# Designing a minibinder against a DUF4265 domain-containing protein

The target is a DUF4265 domain-containing protein from Bacteroidota.

Target sequence: MKNELKSIKLGYGLGPLKFGMSRANVKMMLGEPSNIEKYSYTDDDENLTESWDYDELSLSLSFDEEDNYRLMLISITSPFYELEGKSLIGSTEESVLEHLEALGMDDLELEIMAEDDEFENKLIEIEEKSINFWINDGVVDEIQWSPFFVDDDTVDWPE

Starting minibinder sequence: MSEFIIEFLKKLLKFFRRNPDKISEVIKIVREIEKEFGDDEEVEKAARIILRYIHSVFFKRRRR

A model of the two together, with the target as the first chain:
């Protein structure tokens, strides 16, 4: 069961999970989440997001009211998951950049998000592939991805 | 101590919701708490959950 969720599928989902699935269908597949949070990522509280945490899977799923609560964002924090056959959580910044370059993902942005004498937090963004890599003190500790977009307002839902 | 730190993290999350442009400052504070008190499993888990929330909000704002 968990092993079926191994493969990160950019623009598509995670293993058998597919962007665009309803909350009911995800619950049928994975069971009850460990935690559910509701929030708005805009100031107006009209566009709610429902975030589900599956603690044992180190997995978070987001469903947006704007898209009729279809699965819209997947986030992982475990080295169990693989992108193109490689586990990237726990990799160094240098190693992940080399891997992304080898995959032909050269059009990336690297941004320093927070910095102090004792720590450094960076973000690798690949807009074309709708994926982010969060780097804590030189080590990737979270990966997030979403469906592709046809344009600024139109989601390219898989299938 | 764990309880006090976890309550502070919850207040920090409320601060972020009202001040999303302060993402760098919030990440610094959460990471500092994680570094100082992360040996406590409850604190480490709370910090991770909050960071994931912050990361998700940031991702969505950057996309729209």
């Amino acid at each position: 069961m968990k092993n079926e969720l191994k493969s990160i599928k950019l623009g598509y989902g995670l293993g058998p999970l597919k962007f665009g699935m309803s909350r009911a269908n995800v619950k049928m597949m994975l069971g009850e989440p460990s935690n559910i949070e509701k929030y708005s990522y805009t100031d107006d509280d009209e566009n709610l997001t429902e975030s589900w945490d599956y603690d044992e899977l180190s997995l978070s799923l987001s469903f947006d009211e704007e898209d009729n609560y279809r699965l819209m964002l997947i986030s992982i924090t475990s080295p169990f998951y693989e992108l193109e056959g490689k586990s990237l959580i726990g990799s160094t910044e240098e190693s992940v950049l080399e891997h992304l370059e080898a995959l032909g993902m050269d059009d990336l942005e690297l941004e320093i998000m927070a910095e102090d004498d004792e720590f450094e937090n960076k973000l690798i963004e690949i807009e074309e592939k709708s994926i982010n890599f969060w780097i804590n003190d030189g080590v990737v500790d979270e990966i997030q991805w979403s469906p592709f977009f046809v344009d600024d307002d139109t989601v390219d839902w898989p299938e | 101590m764990s309880e006090f730190i976890i309550e502070f993290l919850k207040k920090l999350l409320k601060f972020f919701r009202r001040n999303p442009d302060k993402i760098s400052e919030v990440i610094k504070i959460v990471r500092e708490i994680e570094k100082e008190f992360g040996d406590d499993e409850e604190v480490e888990k709370a910090a991770r959950i909050i960071l994931r929330y912050i990361h998700s909000v940031f991702f969505k704002r950057r996309r729209r």

Every structure and binding effect described here is predicted by computation, and none has been measured in a laboratory.

## The contact faces of binder helices 2 and 3

Gain, loss or no change from I27->W in the binder?

Result: A large predicted loss against the starting design, which remains the running best. I27, on helix 2, rests against the target's A114, N121 and W134. Tryptophan trades W134 for F119, and binder R31 and H55 each lose a hydrogen bond. Despite new contacts elsewhere, the bulky ring probably disturbs how the helices sit.

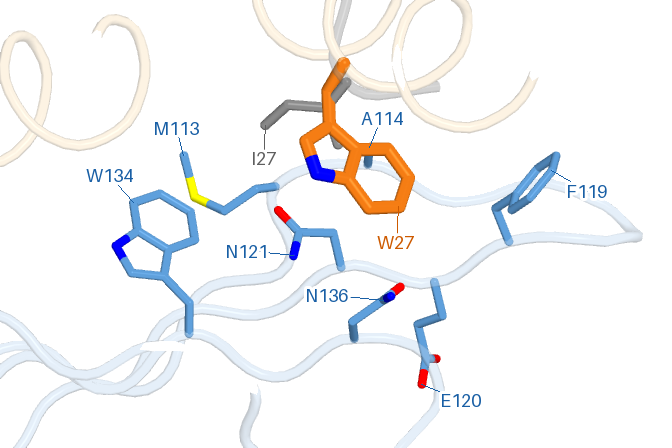
I27->W near target A114, F119, N121 and W134, with the old side chain gray, the new one orange and target residues blue. Dashes in these pictures mark polar contacts in a single prediction; a bond that most other predictions lack is treated as absent in the text.

Does K28->Y leave binding unchanged?

Result: No, predicted binding drops sharply. K28, on helix 2, lies against target D116 and F119, a natural setting for a long side chain with a positive tip. The tyrosine variant cannot be placed reliably on the target, so lost charge and flexibility are only possible causes.

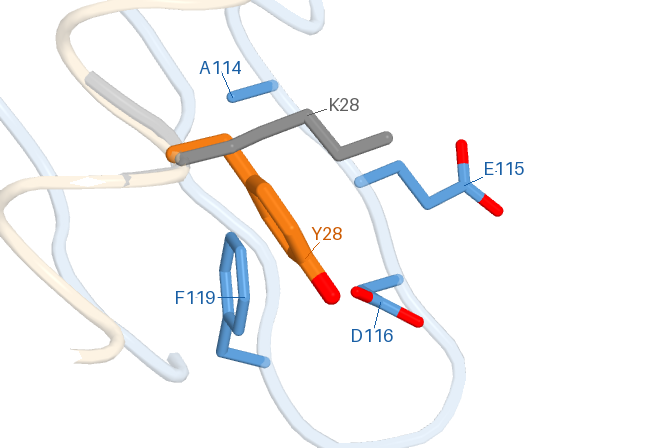
K28->Y, overlaid on the earlier design's pose, near target D116 and F119.

Is H55->P a neutral change as far as binding goes?

Result: No, it is predicted to be highly detrimental. H55, on helix 3, touches target W134 and hydrogen-bonds to E142 and, through its backbone, to Q144. The variant has no dependable bound structure. Proline lacks the backbone hydrogen a helix needs, so it may distort helix 3.

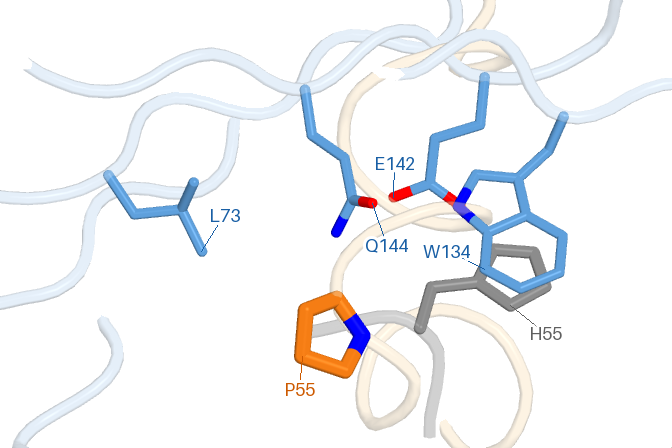
H55->P, overlaid on the earlier design's pose, near target W134, E142 and Q144.

Gain, loss or no change from F59->L?

Result: A large computed loss. F59, on helix 3, nestles among target L73, S130, N132, Q144, W145 and S146. With leucine, the binder's placement becomes uncertain. Both residues are hydrophobic, which suggests that this site needs the size or flat shape of the ring.

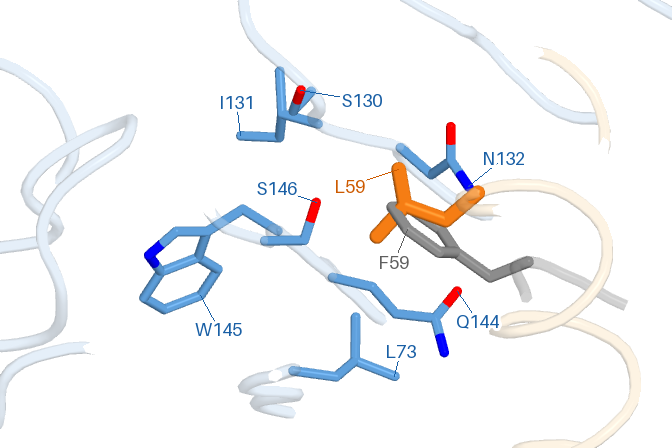
F59->L among target L73, S130, N132, Q144 and W145.

Does V57->T leave binding unchanged?

Result: No, modelled binding falls steeply. V57, on helix 3, touches target Y39 and Y41. Threonine has nearly the same shape but replaces a methyl group with a hydroxyl, which may suit these aromatic neighbours less well. No trustworthy complex emerges to confirm this.

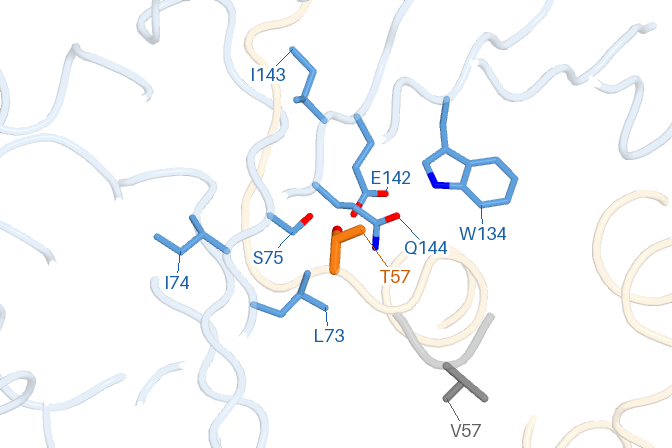
V57->T, overlaid on the earlier design's pose, with target L73, W134, E142 and Q144.

Is Y53->W neutral for binding?

Result: No, it is expected to be very harmful. Y53, on helix 3, leans on target Y39. Tryptophan is also aromatic, but it is larger and lacks the hydroxyl. A poor fit is plausible, although the variant's position is too uncertain to show one.

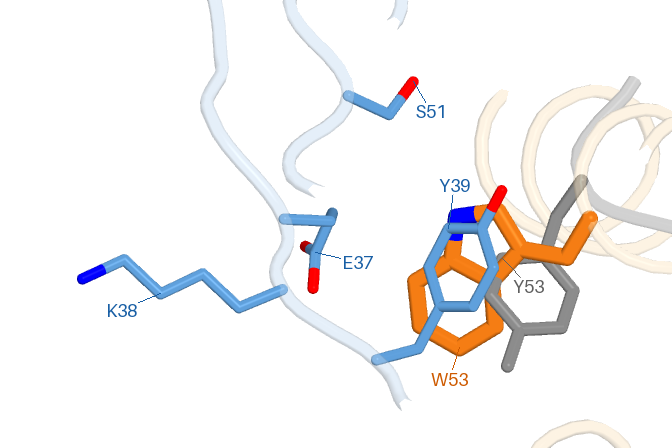
Y53->W near target E37, Y39 and S51.

## Charged positions around the interface

Gain, loss or no change from E32->K?

Result: Essentially no predicted change, so the starting design remains the running best. E32, on helix 2, puts a negative charge near target D116. Lysine turns that repulsion into a salt bridge and also touches F119. However, binder R17, K28 and R31 each lose a contact, which may cancel the benefit.

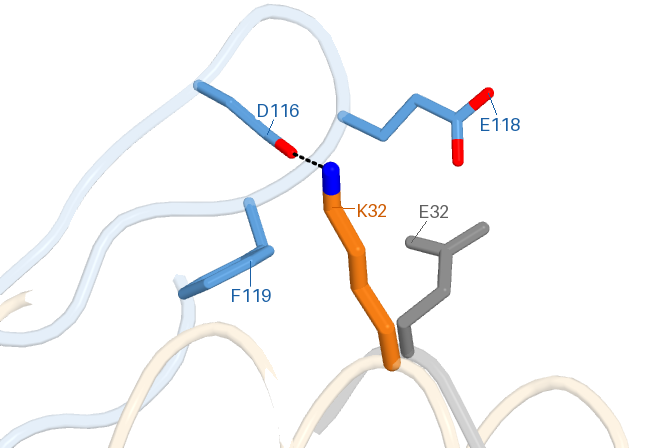
E32->K near target D116, E118 and F119.

Does R63->T leave binding unchanged?

Result: No, predicted binding is far weaker. At the end of helix 3, R63 hydrogen-bonds to target S130 and lies against F149. Threonine is probably too short to do both, though the variant gives no clear binding arrangement to inspect.

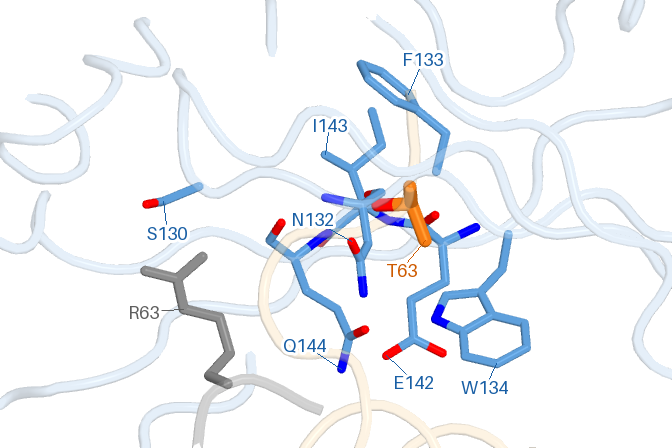
R63->T, overlaid on the earlier design's pose, with target S130, N132 and W134.

Is R52->I a neutral change?

Result: No, it is computed to be strongly detrimental. R52, on helix 3, meets target S60, and the isoleucine variant finds no convincing placement. A branched hydrocarbon cannot form hydrogen bonds, so it may be a poor match for this polar spot.

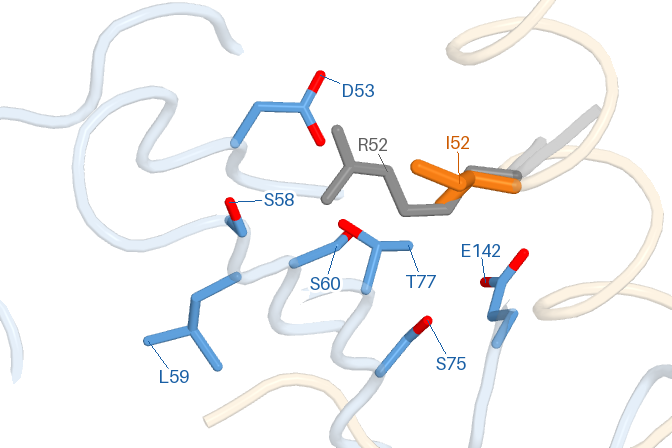
R52->I, overlaid on the earlier design's pose, near target D53, S60 and E142.

## Helix 2 and the target stretch from M113 to F119

Gain, loss or no change from I23->L?

Result: A predicted loss. I23 sits against target M113, whereas leucine only grazes it. Binder R31, V57 and R61 also lose contacts. The two side chains are the same size, so the position of the branch appears to matter.

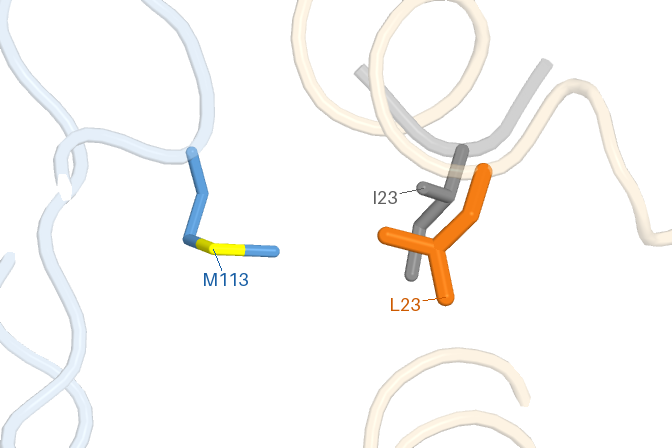
I23->L beside target M113.

Does E32->T leave binding unchanged?

Result: No, predicted binding goes up, and this variant becomes the running best. Threonine removes the negative charge near target D116 while only brushing D116 and F119. Binder S24 gains contact with target A114, and binder V57 loses contact with target Y41.

Relief of repulsion may help, but lysine removes the same charge without a gain. The smaller threonine perhaps does better because it spares the contacts that lysine disrupts.

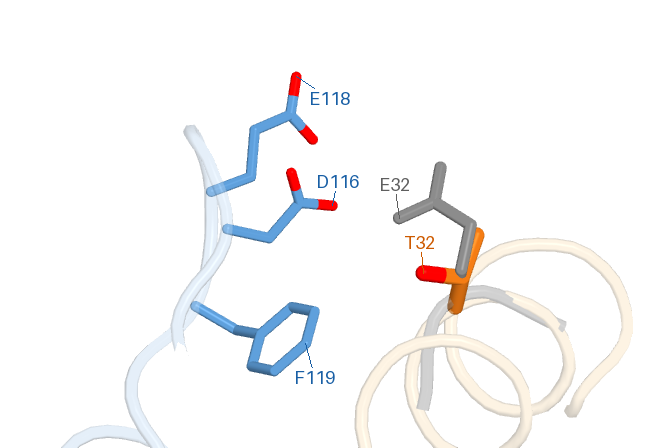
E32->T near target D116, E118 and F119.

## Helix 3 and the target's polar strand residues

Is H55->K neutral for binding when added to E32->T?

Result: Yes, it is predicted to be about neutral, and it is not carried forward. Lysine still touches target W134 and replaces histidine's hydrogen bonds with salt bridges to D141 and E142. Binder V57 regains target Y41, while helix 2 loses some contacts. Unlike proline, lysine suits a helix and can pair with acids, which may explain why it is tolerated.

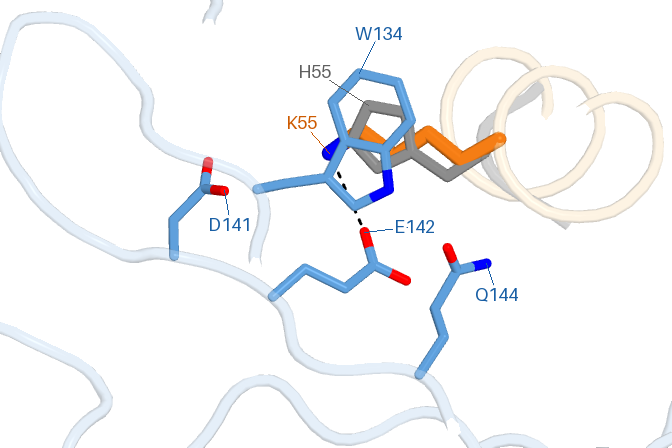
H55->K near target W134, D141, E142 and Q144.

Gain, loss or no change from K60->R?

Result: A modelled loss. K60 lies against target Y41 and L73, forms a salt bridge with D64 and hydrogen-bonds to T49. Arginine keeps the packing and the salt bridge but hydrogen-bonds to Y39 and S62 instead, and binder S24 loses target A114. Lysine's compact tip may fit better, though the contacts do not clearly explain the difference.

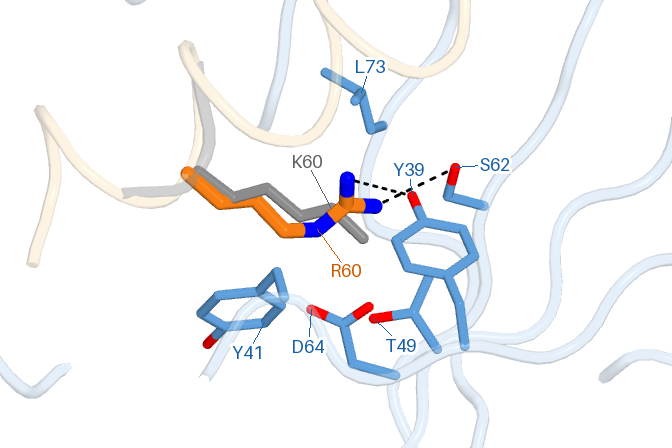
K60->R among target Y39, Y41, T49, S62 and D64.

Does R52->H leave binding unchanged?

Result: No, computed binding goes up, and the running best now carries E32->T/R52->H. Before this mutation, R52 forms a salt bridge with target D53, hydrogen-bonds to T77 and touches S60, S75 and E142. Histidine instead hydrogen-bonds directly to S60 and E142. Elsewhere, binder R18, V57 and R63 gain contacts, while S24, R31 and K45 lose some.

Taken with the isoleucine result, this suggests that the site favors well-placed hydrogen bonds from a compact polar side chain, even at the price of a salt bridge.

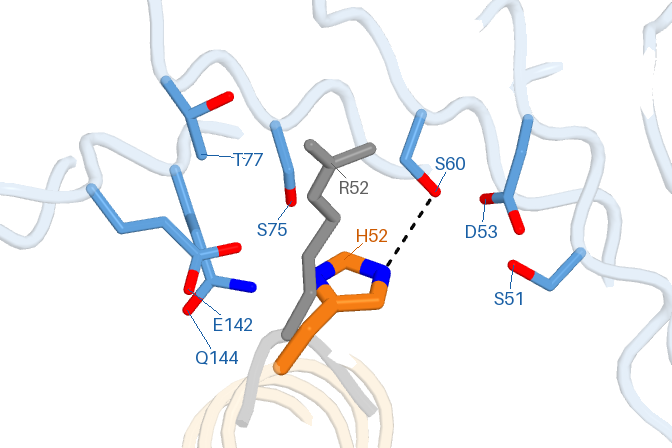
R52->H near target D53, S60, T77 and E142.

## Binder lysines near the target's acidic patches

Is K60->R a neutral change now that the binder has H52?

Result: No, it is predicted to be severely detrimental. K60 has the same target partners as before: Y41, T49, D64 and L73. This time the arginine variant has no reliable placement, so contacts cannot explain the larger penalty. Lysine is favored in both backgrounds.

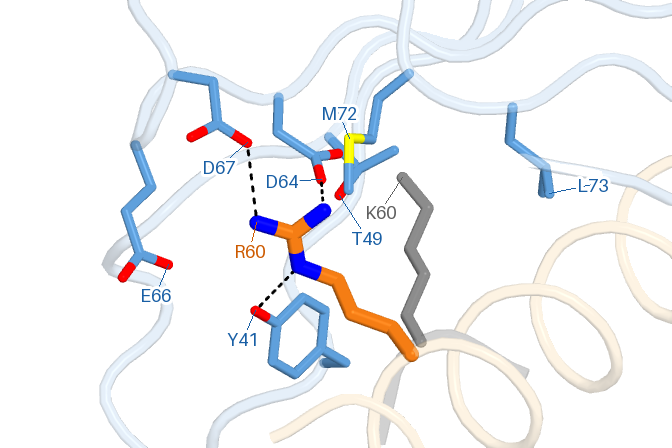
K60->R near target Y41, T49, D64 and L73.

Gain, loss or no change from K28->Y on top of E32->T/R52->H?

Result: Again a large predicted loss. Here K28 hydrogen-bonds to the backbone of target E115 and rests on F119. With tyrosine, the binding arrangement is once more unresolved. The repeat suggests that a rigid ring cannot stand in for this flexible, charged side chain.

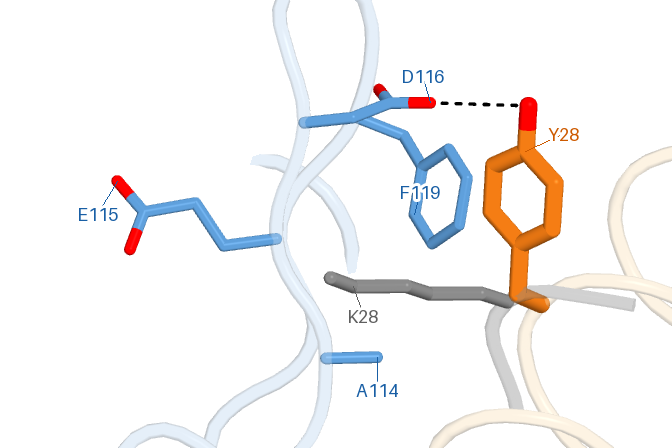
K28->Y near target E115, D116 and F119.

## The whole interface

The best design overall carries E32->T/R52->H. It is predicted to bind far better than the starting design, and its interface is modelled with confidence.

Final sequence: MSEFIIEFLKKLLKFFRRNPDKISEVIKIVRTIEKEFGDDEEVEKAARIILHYIHSVFFKRRRR

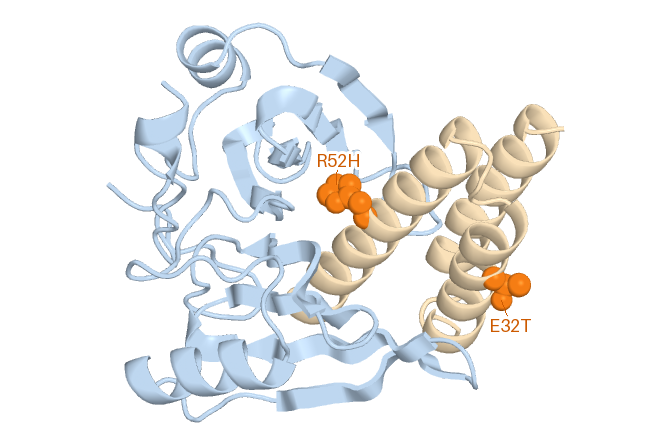
The final complex, with the target pale blue, the binder pale orange and the side chains changed by E32->T/R52->H as orange spheres.

The predictions favor a binder whose helix 3 carries most of the interface. They support phenylalanine at 59 among target L73, N132 and W145, with tyrosine at 53 and valine at 57 against target Y39 and Y41. Binder F58 touches target M113, L123 and W134, although no variant tests it.

On the polar side, the favored binder residues are histidine at 52 for target S60 and E142, histidine or lysine at 55 for W134 and E142, lysine at 60 for T49 and D64, and arginine at 63 for S130 and F149. On helix 2, they are isoleucine at 23 and 27, lysine at 28, and a small, uncharged threonine at 32.

The predictions argue against bulky rings at binder positions 27 and 28, a larger ring at 53, a hydrophobic residue at 52, proline at 55 and a short side chain at 63. Seemingly conservative swaps also call for care, since those at 23, 57, 59 and 60 all weaken predicted binding.